User: A glutamate on one of the target's helices is touched by both helices of my 64-residue minibinder. The target is an ANTAR domain-containing protein from Paraburkholderia.

Target sequence: MTEKTANRRVTKSSQCKATRSLIESRYALELARGSSVIASALTQSSLMQAVGEALSAFVANHGTEDLDVFVLVLGERLIQRDRADAAEMIGNWRPVGSRQS

Starting binder: PTKARKLRWVAKRERRAERIFRRRLRALERNGGSAEEFADQLALKREITRRLRRLRRRVEASPD

Computed backbone of the complex, before any changes:
């Protein structure tokens, strides 16, 4: 394992880094707005509304293809904000007329 | 307590992430996805899995 092999891995790592950056960049507005609104919810009812609004807005703007990835990253942010209750709720949310399996 | 709840969430999401990417890769295979598309999904899976593992370590190290 030489430095030349490490340089090749650095190149592949740069492409992986770009892929990760694209996801955070692509959904930045939805992540920022969703985490802020959800974290501000003080009651179970307002939490359910905030979750529904944030995820419905994501689906309206981007479809369902990346919803599963969006929920993972949003949930990570909510866990870091000490909102495990919210992180659980977004994982159980389903768009109207669709199935998660 | 809150720490246990966070750890349960991470464990569930680690398992769900495996299922999600298995389905995505099957769909790419079925639809004739390019090698570049497969590589992108595998890279994304690795990044998500690493983020969840890192989150688990942070939660385990946190107070409470």
């Amino acid at each position: 394992m030489t430095e030349k092999t490490a340089n090749r891995r650095v190149t592949k790592s740069s492409q992986c880094k770009a892929t990760r950056s694209l996801i955070e960049s692509r959904y930045a507005l939805e992540l920022a707005r969703g985490s802020s609104v959800i974290a501000s919810a003080l009651t179970q009812s307002s939490l359910m509304q905030a979750v529904g609004e944030a995820l419905s807005a994501f689906v309206a703007n981007h479809g369902t293809e990346d919803l599963d990835v969006f929920v993972l990253v949003l949930g990570e942010r909510l866990i870091q904000r000490d909102r495990a209750d919210a992180a659980e709720m977004i994982g159980n949310w389903r768009p109207v007329g669709s199935r998660q399996s | 307590p809150t720490k246990a709840r966070k750890l349960r969430w991470v464990a569930k999401r680690e398992r769900r992430a495996e299922r999600i990417f298995r389905r995505r890769l099957r769909a790419l295979e079925r639809n004739g996805g390019s090698a570049e598309e497969f590589a992108d999904q595998l890279a994304l899976k690795r990044e998500i899995t690493r983020r969840l593992r890192r989150l688990r370590r942070r939660v385990e190290a946190s107070p409470d």

How do the two fit together?

Expert: All structures and binding effects here are computed, not measured. That glutamate is the target's Glu76, in a site mixing acidic and hydrophobic residues. The binder's first helix lays Trp9 against it and the target's Ile79, with Arg5, Lys6 and Arg24 forming salt bridges on either side. Its second helix contributes Leu44, Arg51 and Leu55. Each trial mutates the reference, meaning the best binder so far.

User: The binder's Arg51 forms salt bridges with the target's Glu24 and Glu76. Would you expect R51F to help it engage?

Expert: No, it should greatly hinder engagement, so Arg51 stays. The variant has no reliable predicted pose. Phenylalanine probably fails because it leaves two carboxylates without their positive partner.

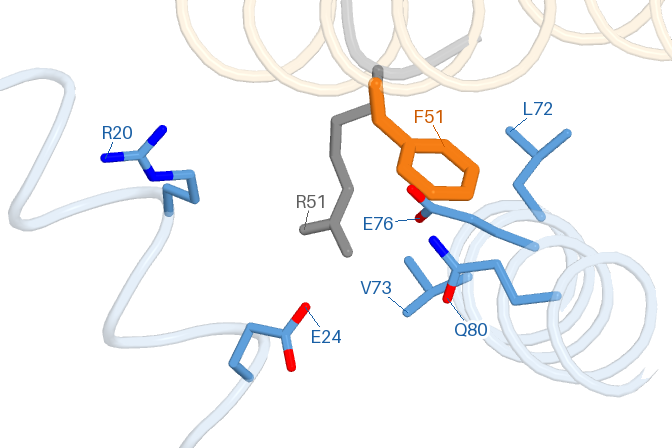
R51F overlaid on the earlier pose near the target's Glu24 and Glu76, with the old side chain gray, the new one orange and target residues blue. Here and below, any dashes link polar atoms that lie close in one sampled model; the description keeps to bonds found in a majority of the models.

User: Asp40, in the binder's second helix, only grazes the target's Thr19. After D40E, does the binder attach better?

Expert: Yes, it is predicted to attach better, and this becomes the reference. Glu40 rests against the target's Leu22 and forms a salt bridge with its Arg26. The extra methylene probably gives the carboxylate the reach it needs.

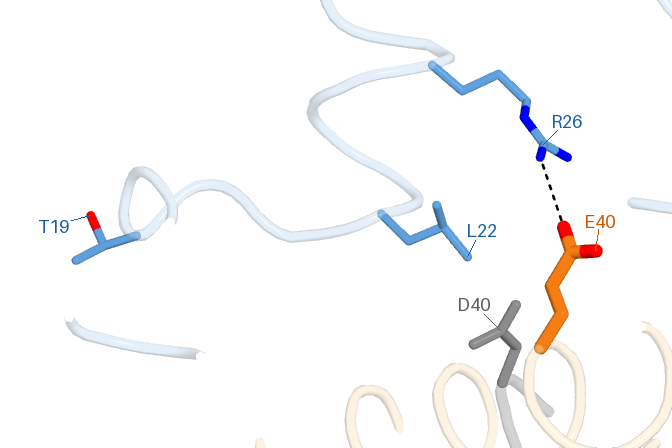
D40E with the target's Thr19, Leu22 and Arg26.

User: In the first helix, Thr2 brushes the target's Asp82, while Arg16 has no lasting contact. Say what T2R/R16K does to the interaction.

Expert: It tightens the modelled interaction, and both mutations carry forward. Arg2 forms a salt bridge with the target's Asp82, while Lys16 still lacks a partner. The added charge pair is a plausible cause, but neither mutation is tested alone.

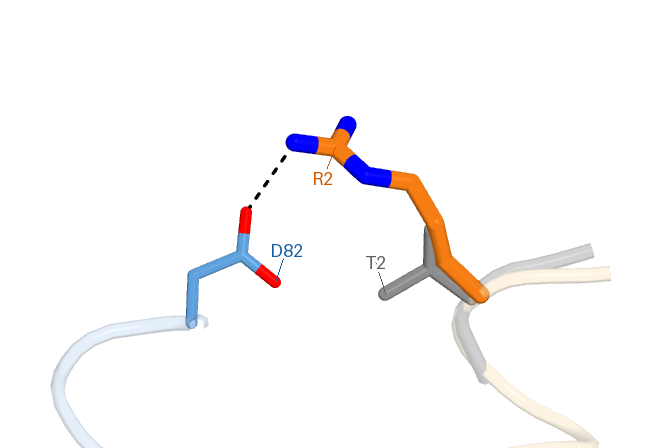
T2R by the target's Asp82, with the old binder overlaid on the new pose.

User: The binder's Arg5 lies against the target's Ala84, Asp85 and Glu88, pairing with Glu88's charge, and Ala17 skims the target's Leu72. Does R5L/A17G improve recognition?

Expert: No, predicted recognition worsens sharply, and the pair is dropped. Leu5 only grazes Ala84, and Gly17 holds no contact. The target's Glu88 pairs with the binder's Lys12 instead and loses its packing with Trp9. Leucine may suit this acidic patch poorly, and glycine may weaken the helix; the trial cannot separate the two.

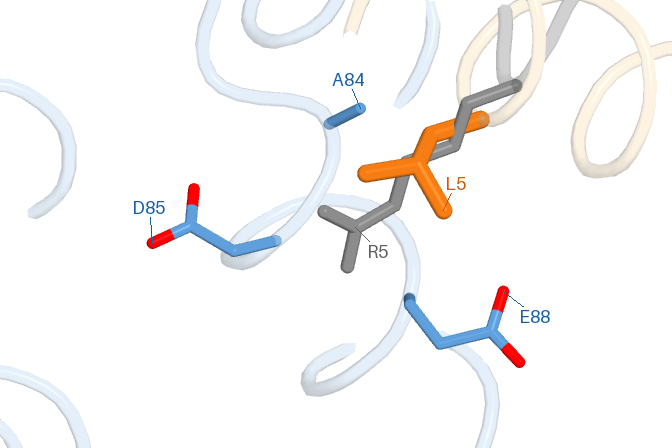
R5L with the target's Ala84, Asp85 and Glu88.

User: The binder's Lys6 rests on the target's Ile79 and forms a salt bridge with its Asp82. If we make K6Y, do we lose affinity?

Expert: Yes, predicted affinity falls steeply and no dependable pose emerges, so Lys6 stays. Lysine offers a hydrocarbon stem to the isoleucine and a charge to the aspartate, a combination tyrosine presumably cannot replace.

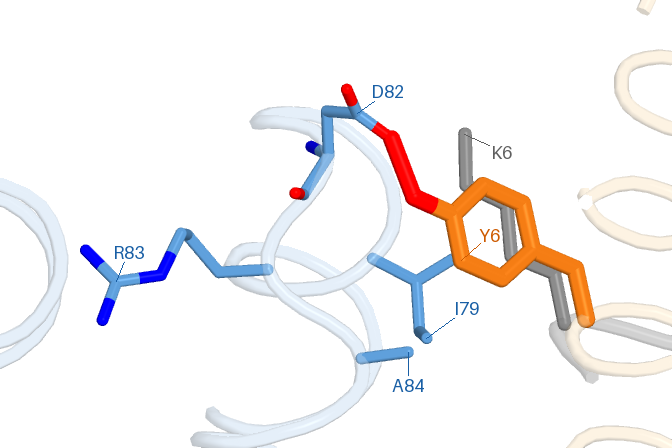
K6Y near the target's Ile79, Asp82, Arg83 and Ala84.

User: Glu36, early in the binder's second helix, has no stable target contact. Is E36G favourable for binding?

Expert: Yes, it is computed to be favourable and joins the reference. Gly36 has no partner either, so contacts don't explain the gain. Removing a negative charge might help against a largely acidic site.

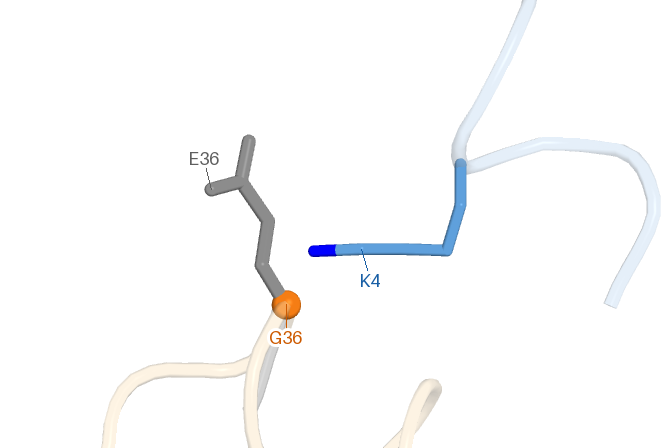
E36G and the target's Lys4, with the old binder overlaid on the new pose.

User: Further along that helix, Glu47 leans on the target's Leu22. Would you expect E47Q to help engagement?

Expert: No, it should hinder engagement badly, and it is not kept. Yet Gln47 retains the Leu22 contact and adds a hydrogen bond to the target's Glu24, while the binder's Ile48 gains packing on the target's Val69. These contacts don't account for the loss.

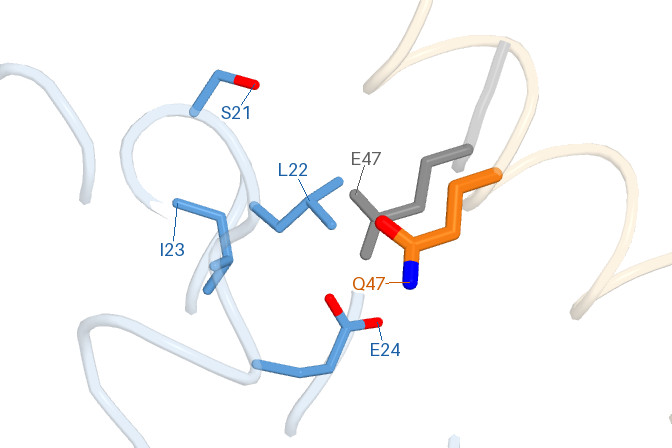
E47Q with the target's Ser21, Leu22, Ile23 and Glu24.

User: Arg13, in the first helix, lies against the target's Leu72. Does the binder attach better after R13N?

Expert: Yes, modelled attachment is better, making this the reference. Asn13 still meets Leu72, and a small neutral side chain may suit that leucine better than a long charged one. This is tentative, especially as the binder's Arg51 now sits near the target's like-charged Arg77.

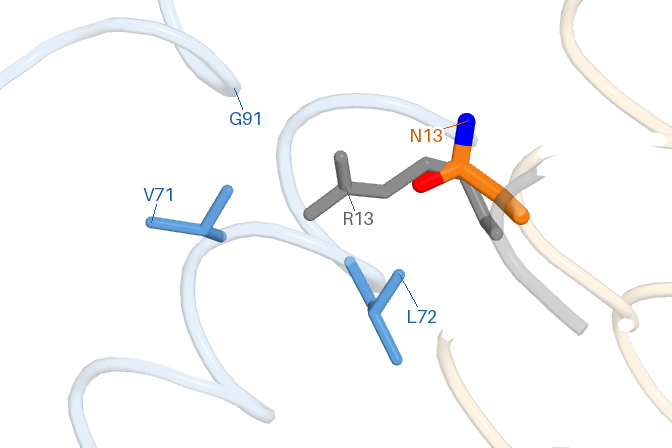
R13N with the target's Val71, Leu72 and Gly91.

User: Arg58, late in the binder's second helix, just reaches the target's Gln80. Say what R58H does to the interaction.

Expert: Nothing notable; the predicted interaction holds and the reference is unchanged. His58 has no lasting contact, suggesting that the light touch on Gln80 contributes little.

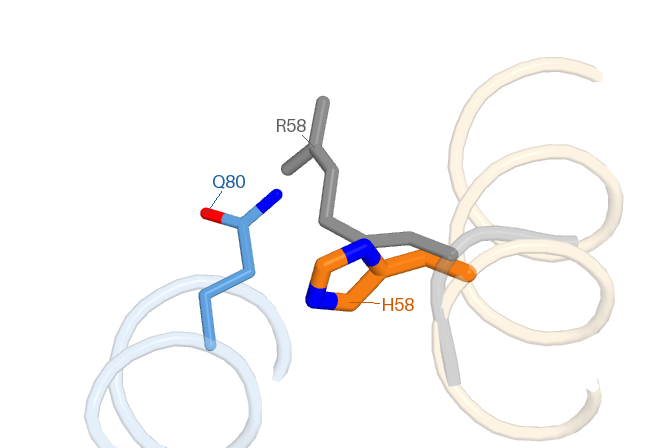
R58H with the target's Gln80.

User: The binder's Ala17 skims the target's Leu72, and its Ala35 has no regular partner. Does A17S/A35G improve recognition?

Expert: No, computed recognition is essentially unaffected, so neither is adopted. Ser17 skims Leu72 too, and Gly35 remains unpartnered. Both positions are probably too peripheral for such small changes to matter.

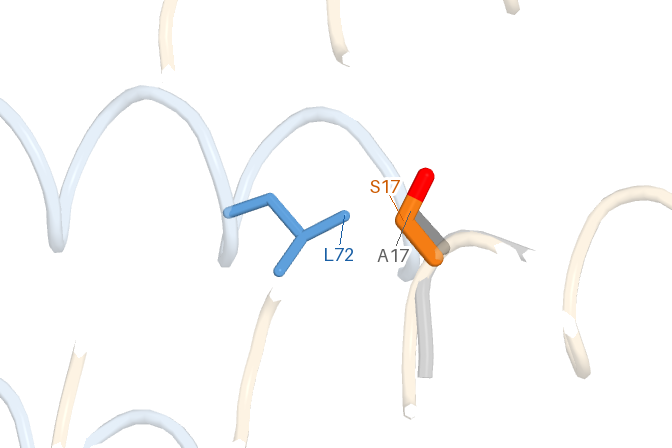
A17S with the target's Leu72.

User: In the current reference, Glu47 only brushes the target's Arg20. If we make E47S, do we lose affinity?

Expert: No, predicted affinity is kept, though with no gain the reference stands. Ser47 holds no target contact. A negative charge here therefore seems dispensable, at least in this reference, and glutamine's earlier cost remains unexplained.

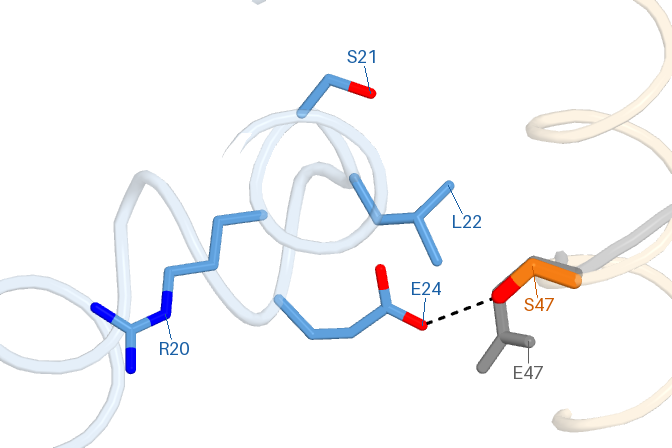
E47S with the target's Arg20, Ser21, Leu22 and Glu24.

User: The binder's Leu44 sits on the target's Ile23 and Val69, with Glu47 again brushing the target's Arg20. Is L44T/E47R favourable?

Expert: It is neutral in the predictions and is not carried forward. Thr44 only grazes the target's Ser21 and Ile23, while Arg47 settles on its Leu22. The binder's Arg24 and Ile48 gain packing on the target's Val69 and Val73, respectively. These contacts may offset the loss of leucine's hydrophobic bulk.

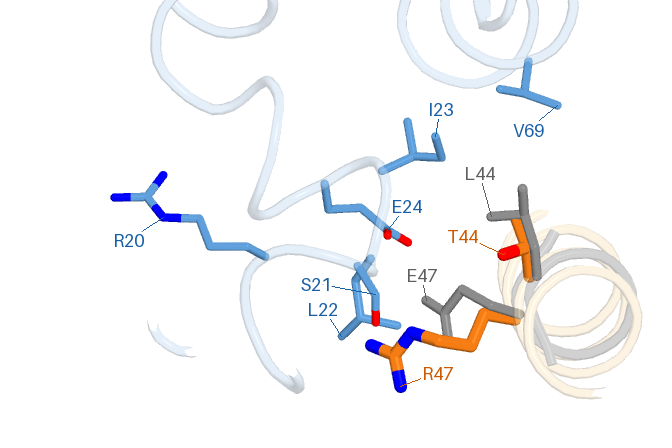
L44T/E47R with the target's Arg20, Leu22, Ile23 and Val69.

User: The binder's Arg24 forms salt bridges with the target's Asp66 and Asp68 and hydrogen-bonds to its Glu65 backbone. Arg51 pairs with the target's Glu24 and Glu76, near its Arg77. Would you expect R24N/R51V to help engagement?

Expert: No, it should hinder engagement severely, and both arginines stay. No trustworthy pose emerges, probably because short neutral side chains cannot satisfy either acidic cluster. That fits the R51F result, but Arg24's own share is not isolated.

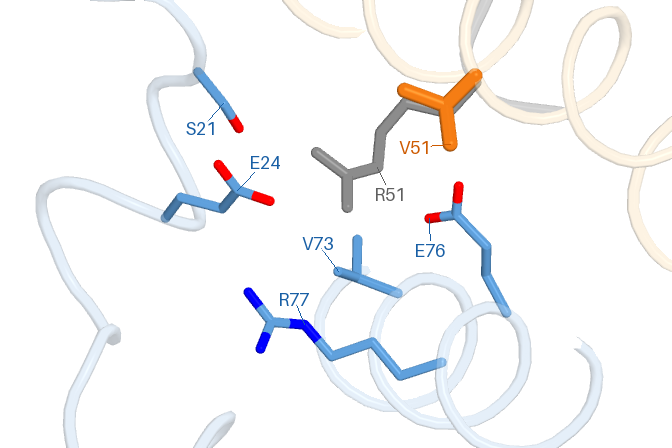
R51V overlaid on the earlier pose near the target's Glu24, Glu76 and Arg77.

User: Ser34, in the loop between the binder's helices, makes no lasting target contact. Does the binder attach better after S34P?

Expert: No, it is expected to attach about as before, so Ser34 stays. Pro34 has no partner, though the binder's Ala43 now meets the target's Thr19. The loop apparently tolerates proline's rigidity without benefiting.

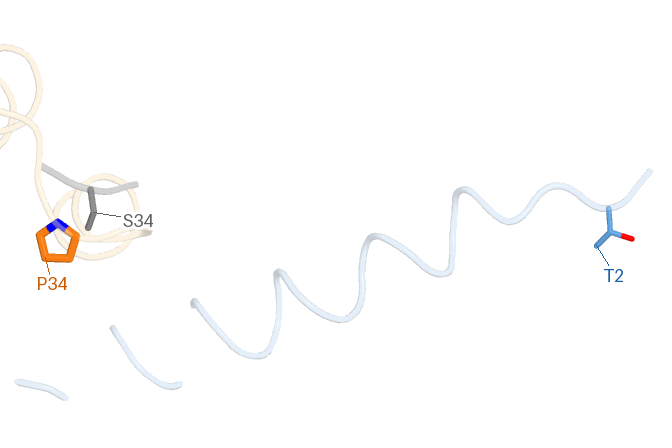
S34P with the target's Thr2.

User: Back at the binder's Ala17, which skims the target's Leu72, say what A17S does alone.

Expert: Nothing notable; the modelled interaction holds, as does the reference. Ser17 makes the same faint contact, and its hydroxyl seems to add nothing useful beside a leucine.

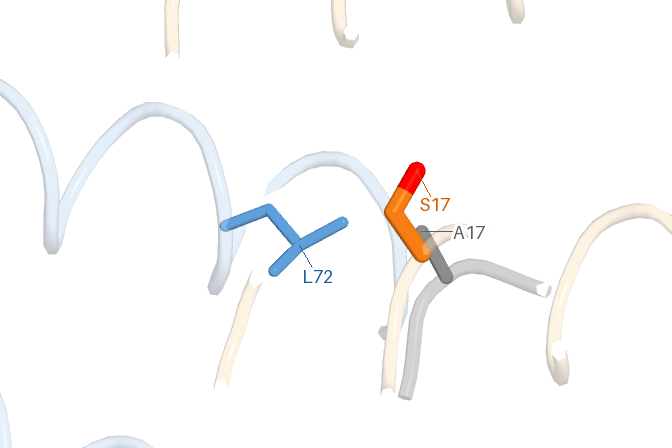
A17S alone with the target's Leu72.

User: Starting from that same light contact, does A17E improve recognition?

Expert: No, predicted recognition is about the same, and Ala17 stays. Glu17 lies more fully against the target's Leu72, the binder's Arg24 packs on the target's Val69, and Arg51 no longer sits close to the target's Arg77. Any benefit may be cancelled by adding negative charge near an acidic surface.

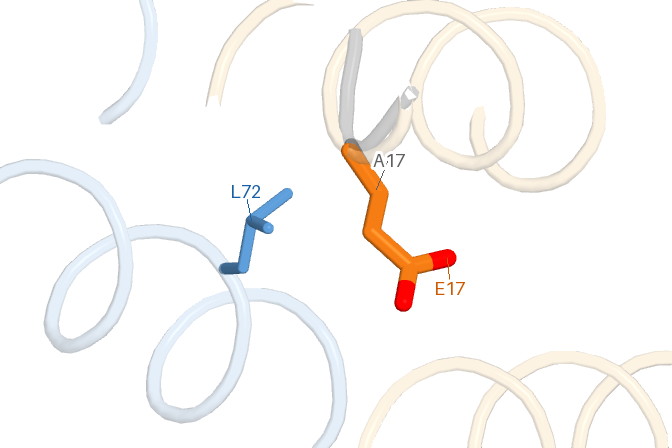
A17E with the target's Leu72.

User: Which design comes out best overall?

Expert: The one carrying T2R/R13N/R16K/E36G/D40E. It is predicted to bind far better than the start, with a confidently modelled interface.

Final binder: PRKARKLRWVAKNERKAERIFRRRLRALERNGGSAGEFAEQLALKREITRRLRRLRRRVEASPD

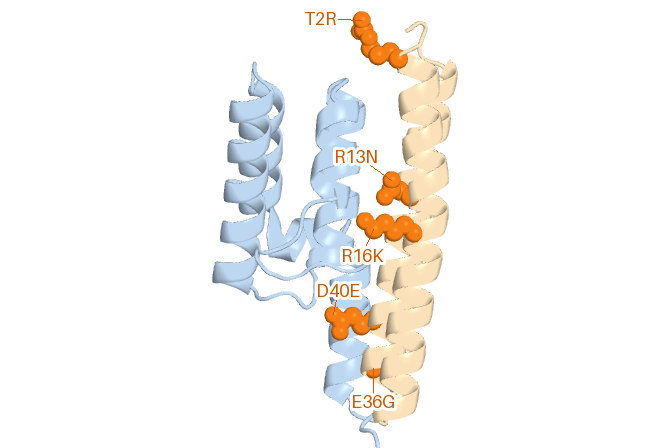
The final complex, with the target pale blue, the binder pale orange and side chains that differ from the start as orange spheres.

User: What does this target want from a binder?

Expert: The predictions favour long, positive side chains facing its acidic residues. The binder's Arg51 pairs with the target's Glu24 and Glu76, and Lys6 with Asp82; these have the clearest support. From trials with paired mutations, the binder's Arg2, Arg5 and Arg24 also look useful, facing the target's Asp82, Glu88 and Asp66/Asp68, respectively. The target's Arg26 invites the opposite charge, with glutamate preferred to aspartate at binder position 40.

Among these charges lie hydrophobic contacts. The binder's Trp9 and Leu55 cover the target's Ile79, Ile20 meets Leu72, and Phe21 meets Val69, although no trial varies those four. The predictions also favour asparagine at binder position 13 and glycine at 36, while positions 17, 34, 35 and 58 tolerate some change without gain. They argue against glutamine at 47 and, above all, against replacing the central salt-bridging residues with aromatic or short neutral side chains.